Researcher: The site on this tetratricopeptide repeat protein from Actinomycetota sets leucine, alanine and methionine side chains among glutamates and arginines. How does a 74-residue minibinder cover the greasy surface while accommodating the charges?

The target is MYEWYTRGLELLRSGSASAALQLLIRAADAEPGSHSIREALGRAQFGARLFGEAAESFRGIVEEEPAEDYARFGLGLALSRMGDLEGAVEHLALAAAMRPDNQDYTRALRHARATLESRRRPTPDAEERDEGQ

The starting binder is MEEDIDELLDELFEILGEGADDPEAYQSFLREVGPLAAEVDRELRNIPDPEERRRKLRRFFRKMRRIARRRFGR

Co-folded model of the target and the binder:
Amino acid sequence: MYEWYTRGLELLRSGSASAALQLLIRAADAEPGSHSIREALGRAQFGARLFGEAAESFRGIVEEEPAEDYARFGLGLALSRMGDLEGAVEHLALAAAMRPDNQDYTRALRHARATLESRRRPTPDAEERDEGQ
Amino acid sequence: MEEDIDELLDELFEILGEGADDPEAYQSFLREVGPLAAEVDRELRNIPDPEERRRKLRRFFRKMRRIARRRFGR
């Protein structure tokens, strides 16, 4: 772990996401395969309101480790902020299924689902048994 | 018939117990879930219809429930 990563985490804790971002980009370039650094980078990108970049950072972790619940949670949150509520619900549901006792995950899932449902219109085909088709 | 995702999550919570009681068993469960999560991720990349995506997600949760029942005897 290099000083860029450690200092970046300190800046994240103090709420300085944009400053943390500069250091964490350097740390990620130095160790591209580190999921800890990539997670911190995604957090910094999210805090800096760079939601597309945050989603890409978290998705990179998820593609390599599909059961990484926190990275899925981060991806779902970033997608929600980008307006992709269907994708957000999908990843938040996966994170919640992996850690059903985590109230942050289940709360985020319920919020995303409620927002998505408020945008939907019910269809008139409520009958699930078609007339023989 | 389509089970609600909240119902599936509640059932998973019941089967897994408090989850943290046996960390090794829980990590073994997640290790088995990983390939299934990769599979659903691949499937969803190629499905634009939101209702079909929800059906695939519910199918994945049913698979998780089956794994949890096998591992924890529920």

Modeller: It begins with nonpolar side chains from three helices against target L94, A97, M98 and P100, and salt bridges around them. All structures and binding changes here are computed predictions, not laboratory measurements.

Researcher: What does I5R/A38H do to the binder?

Modeller: Predicted affinity falls sharply. In helix 1, I5 only grazes target A93 and R113, while A38 in helix 2 rests on target P66. The variant has no reliable placement. Arginine might repel R113, or histidine crowd P66, but the effects cannot be separated.

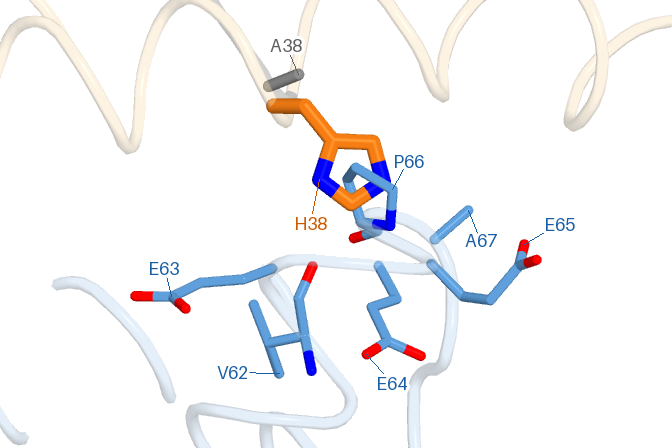
A38H laid onto the earlier pose near target V62 and E63 through A67, with the old side chain gray, the new one orange and target residues blue. Dashes in these pictures mark polar contacts in a single prediction; the text follows the consensus of the predictions, so the two can differ.

Researcher: And L9F/F13L, both in helix 1?

Modeller: The pair is expected to hurt. L9 lies against target A96 and A97, and F13 against target P100 and D101. Swapping them preserves the composition but leaves the pose uncertain, suggesting that where the bulk sits matters.

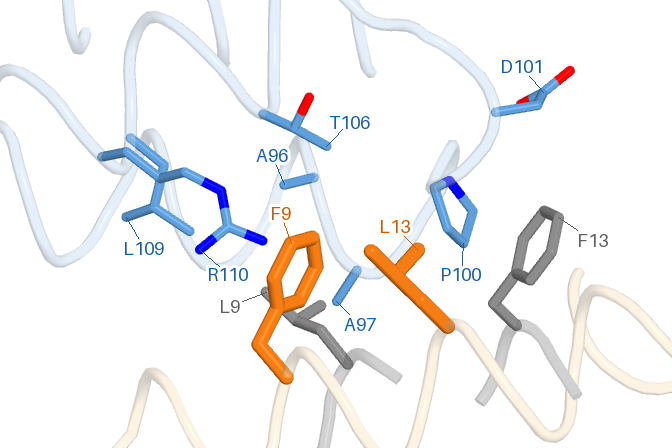
L9F/F13L beside target A96, A97, P100 and D101.

Researcher: What about R53L/F61I in helix 3?

Modeller: Predicted affinity drops. R53 forms a salt bridge with target E90, which leucine cannot do, and F61 covers target A93, L94 and A97. With no dependable pose for the variant, the lost charge is only a suspect.

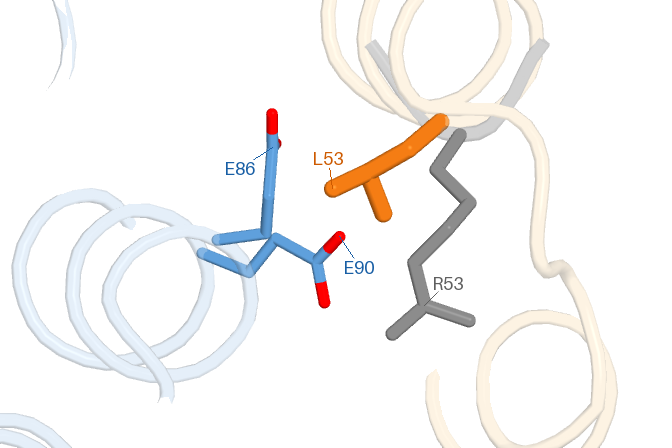
R53L laid onto the earlier pose near target E86 and E90.

Researcher: How does F13A fare?

Modeller: It is expected to help, and this becomes the best design so far. Alanine gives up the contact with target D101 but still meets P100. A methyl group may be enough for the proline, without holding a greasy ring beside an aspartate.

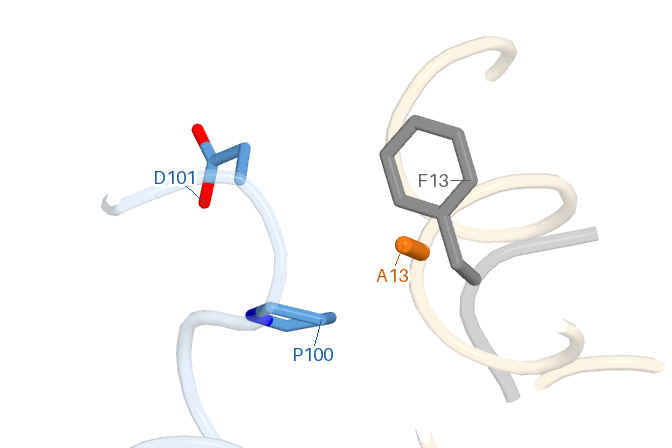
F13A next to target P100 and D101.

Researcher: With A13 in place, what does L30N do?

Modeller: Predicted affinity falls. L30, in helix 2, leans on target M98, whereas asparagine merely brushes M98 and R99. Binder Y26 also loses its hydrogen bond to the M98 backbone, L9 leaves target A97, and A37 leaves target P66. The short amide seems to give up packing without reaching a polar partner.

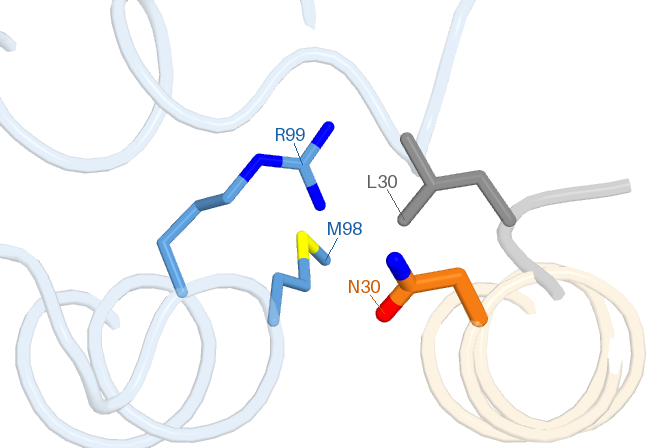
L30N beside target M98 and R99.

Researcher: And D6M/A13P?

Modeller: Together they are expected to hurt. Binder D6 trades its salt bridge with target R113 for methionine packing along L109, R110 and R113. Proline still touches target P100, but it lacks the backbone NH that a helix needs. Either edit could be responsible.

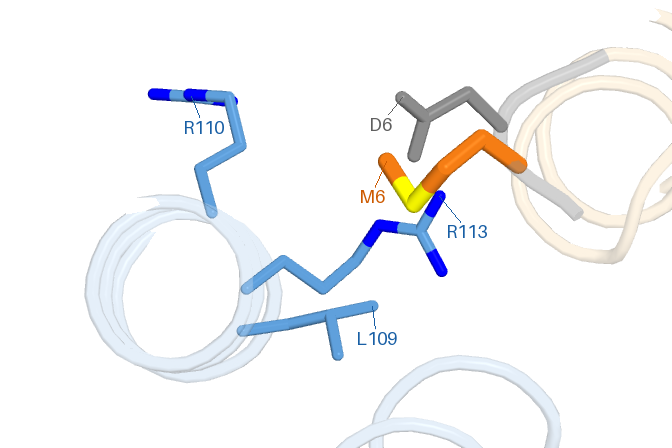
D6M among target L109, R110 and R113.

Researcher: What happens with A13G?

Modeller: Predicted affinity declines. Glycine makes no lasting contact with target P100. Binder L9 shifts from target A97 toward T106, while A37 and L57 lose target P66 and L94. Alanine's methyl probably matters both for packing and for keeping the helix firm.

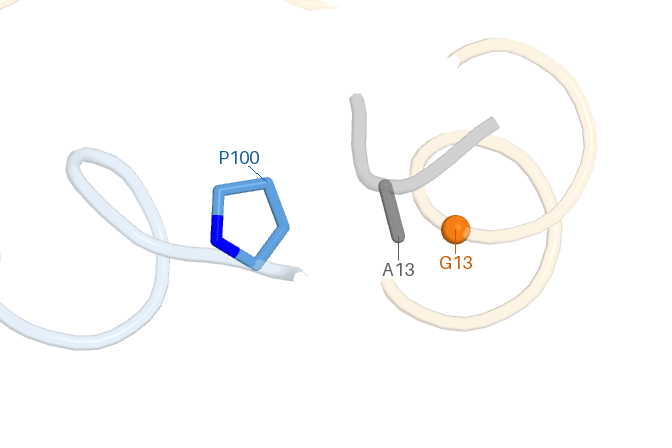
A13G near target P100.

Researcher: How about A13E/D41N?

Modeller: That is expected to hurt badly, and the binder's position becomes uncertain. Glutamate replaces the methyl at target P100 with an acid that might repel D101. In helix 2, asparagine removes the charge that D41 pairs with target R72. Their separate costs are unknown.

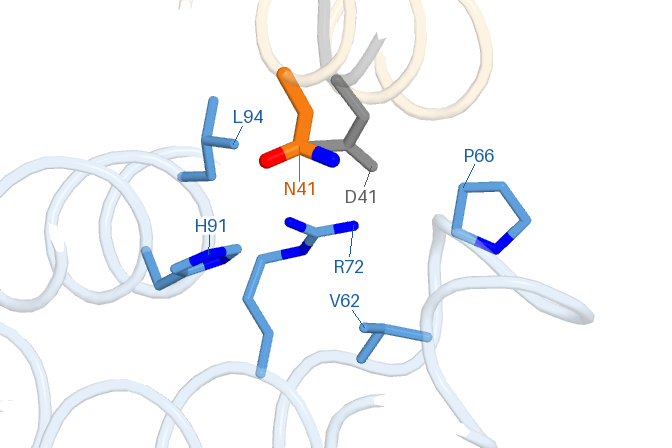
D41N with target P66, R72, H91 and L94.

Researcher: What comes of V40A/R53N?

Modeller: A large fall in predicted affinity. V40, in helix 2, sits against target L94, and R53 pairs with target E90. No trustworthy pose emerges, but shorter side chains plausibly give up both the packing and the salt bridge.

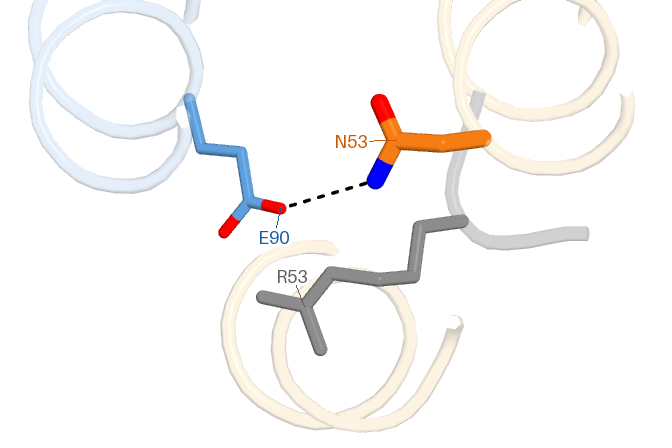
R53N near target E90.

Researcher: And Y26L/A37G in helix 2?

Modeller: Predicted affinity falls steeply. Y26 hydrogen-bonds to the backbone of target M98 and lies along R99, while A37 touches target P66. Leucine has no hydroxyl to offer, and glycine may loosen the helix. These remain guesses, since the variant cannot be placed reliably.

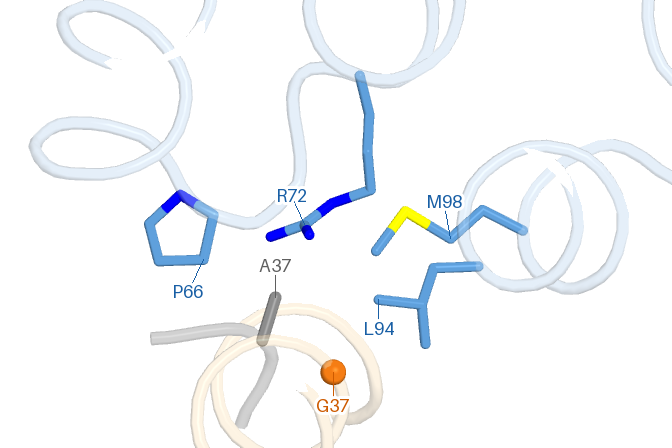
A37G with target P66, R72, L94 and M98.

Researcher: What does M64Q do in helix 3?

Modeller: It is expected to hurt. Methionine spans target A97 and M98, but glutamine keeps only A97. Binder A37 moves from target P66 to M98, and I5 and D41 gain packing on target R113 and R72. However, the Y26 hydrogen bond and the L9 contact with A97 disappear. An amide is probably too polar for this spot.

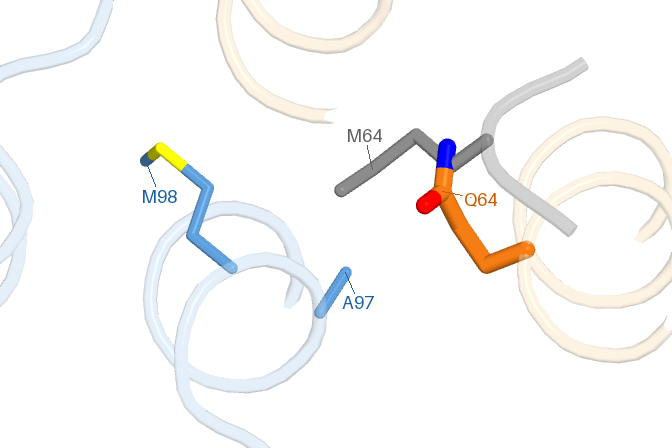
M64Q beside target A97 and M98.

Researcher: How does L30R/F61I compare?

Modeller: Predicted affinity rises greatly, making this the best design so far. Where L30 meets target M98, arginine reaches to A67 and forms salt bridges with E68 and D69. Isoleucine keeps only target A97 from the patch that F61 covers. The charge pairing is an attractive explanation, as arginine has reach and charge that asparagine lacks, but neither edit appears alone.

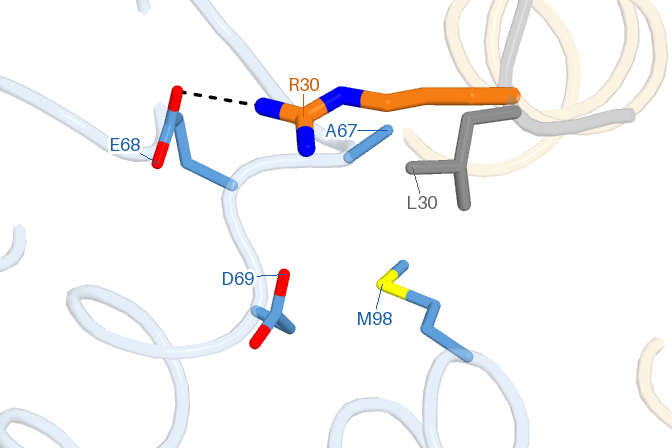
L30R with target A67, E68, D69 and M98.

Researcher: Carrying both forward, what about I5M?

Modeller: Predicted affinity is essentially unchanged, so the edit is not kept. I5 skims target L109 and R113, while methionine settles against R113. That extra contact apparently adds little.

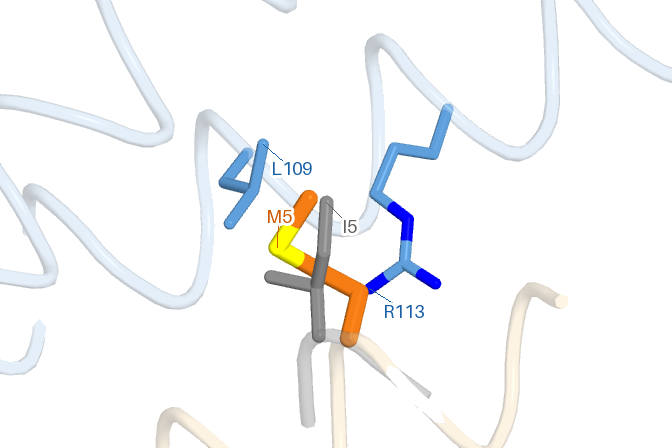
I5M near target L109 and R113.

Researcher: And I5L/D41L?

Modeller: The pair is expected to help, and joins the best design so far. L5 lies against target R113. Position 41 exchanges its salt bridge with target R72 for packing on H91 and L94. Binder R30 also gains target M98, while A37 loses P66. Since methionine at 5 makes a similar contact without benefit, I suspect that L41 helps by extending the nonpolar interface, though no variant isolates it.

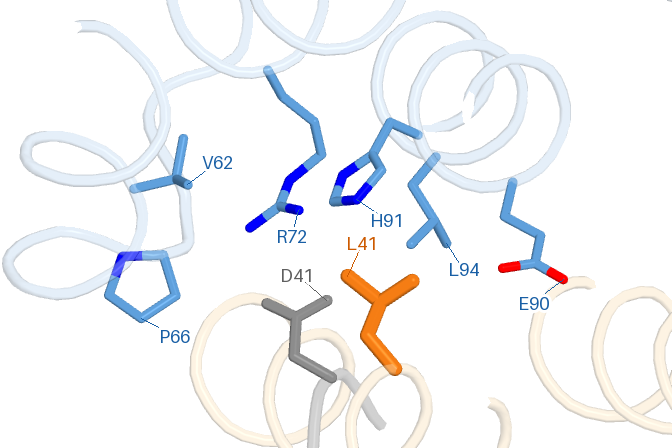
D41L among target R72, E90, H91 and L94.

Researcher: From there, what does V33F do?

Modeller: Predicted affinity plunges. V33, in helix 2, only just reaches target M98, and the phenylalanine variant has no credible pose. A light contact need not mean spare room: the ring may crowd the target or the binder's own helices.

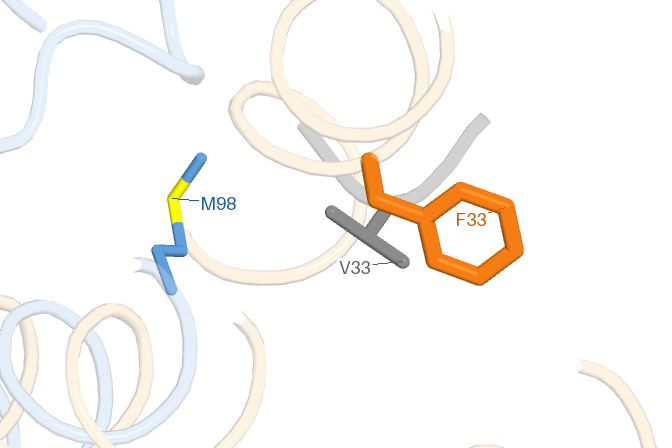
V33F laid onto the earlier pose near target M98.

Researcher: What about Q27K/V33F?

Modeller: This is also expected to hurt greatly, again leaving the pose unresolved. Binder Q27, in helix 2, has no consistent target contact. V33F is enough for a large predicted loss, so all we learn about lysine is that it offers no rescue.

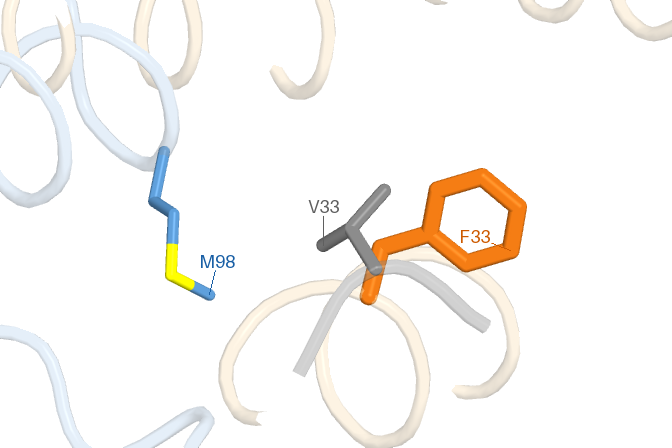
V33F from the Q27K/V33F variant, laid onto the earlier pose by target M98.

Researcher: And P35E/I61L?

Modeller: Predicted affinity falls a long way. Position 35, in helix 2, grazes target P66 with either side chain. I61 presses on target A97, but leucine only skims A93 and A97. Binder R30 loses target E68 and M98, and M64 loses M98 too. A new salt bridge from binder D4 to target R113, and packing of A37 and V40 on target L94, apparently cannot compensate.

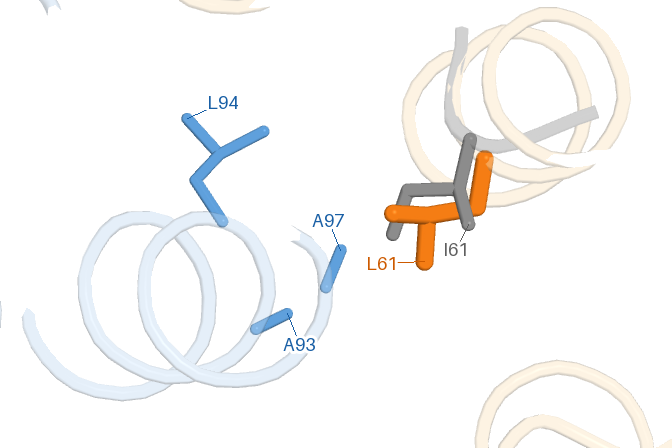
I61L beside target A93, L94 and A97.

Researcher: How does A38N/L44I fare in helix 2?

Modeller: Predicted affinity holds about level, and neither edit is kept. A38 rests on target P66, whereas asparagine hydrogen-bonds to R72 and the V62 backbone. Isoleucine mostly loses the contact L44 has with target E90. Binder P35, L41 and I61 gain packing on target P66, E90 and L94, respectively. Gains and losses may cancel, and new hydrogen bonds must also pay for displacing water.

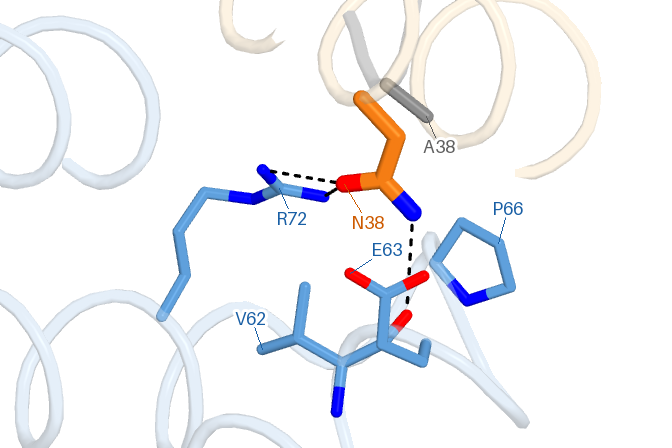
A38N with target V62, E63, P66 and R72.

Researcher: What does P35E do alone?

Modeller: It is expected to hurt severely, so the earlier loss need not come from I61L. The faint contact with target P66 vanishes, binder R30 loses target M98, and A37 gains L94. These small shifts hardly explain the result. Proline may shape helix 2, or glutamate may be repelled by the target's acidic stretch around P66.

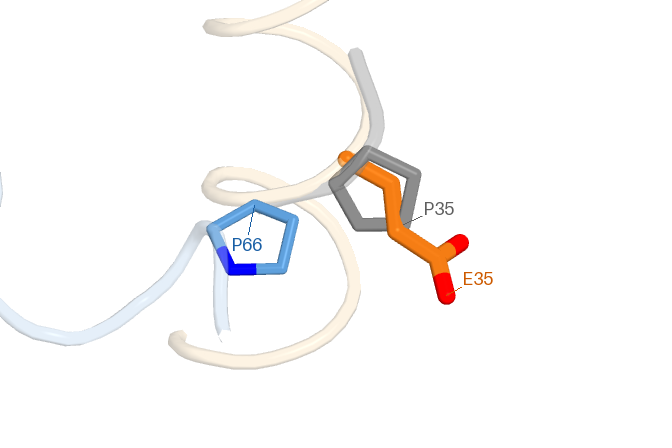
P35E near target P66.

Researcher: Which design comes out best overall?

Modeller: The one carrying I5L/F13A/L30R/D41L/F61I. Its interface is modelled with confidence, and its predicted affinity is far above the starting binder's.

Its sequence is MEEDLDELLDELAEILGEGADDPEAYQSFRREVGPLAAEVLRELRNIPDPEERRRKLRRFIRKMRRIARRRFGR

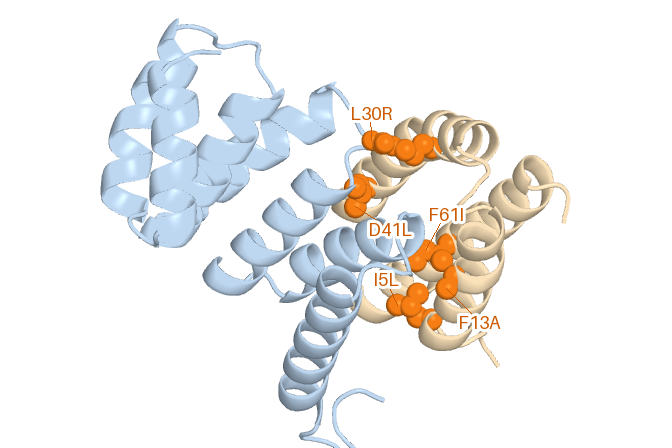
The final complex, with the target pale blue, the binder pale orange and side chains that differ from the start as orange spheres.

Researcher: So what does this target want from a binder?

Modeller: The predictions favor a nonpolar center with well-placed polar partners around it. Binder L41, L57 and F60 cover target L94, while L9, L12, I61 and M64 cover A97, with M64 also reaching M98. At target P100, they favor a small alanine at binder position 13, alongside L16.

Around that center, binder R30 pairs with target E68 and hydrogen-bonds to the A67 backbone, although it sits near the like-charged R99. Binder Y26 hydrogen-bonds to target R99 and the M98 backbone. Binder R53 and R54 pair with target E90 and E86, and D6 pairs with target R113, against which L5 packs. Support for several of these choices comes only from paired edits or modelled contacts.

Single edits argue against glycine or phenylalanine at binder position 13, asparagine at 30, phenylalanine at 33, glutamate at 35 and glutamine at 64. The predictions favor keeping V33 and P35, however little they touch the target.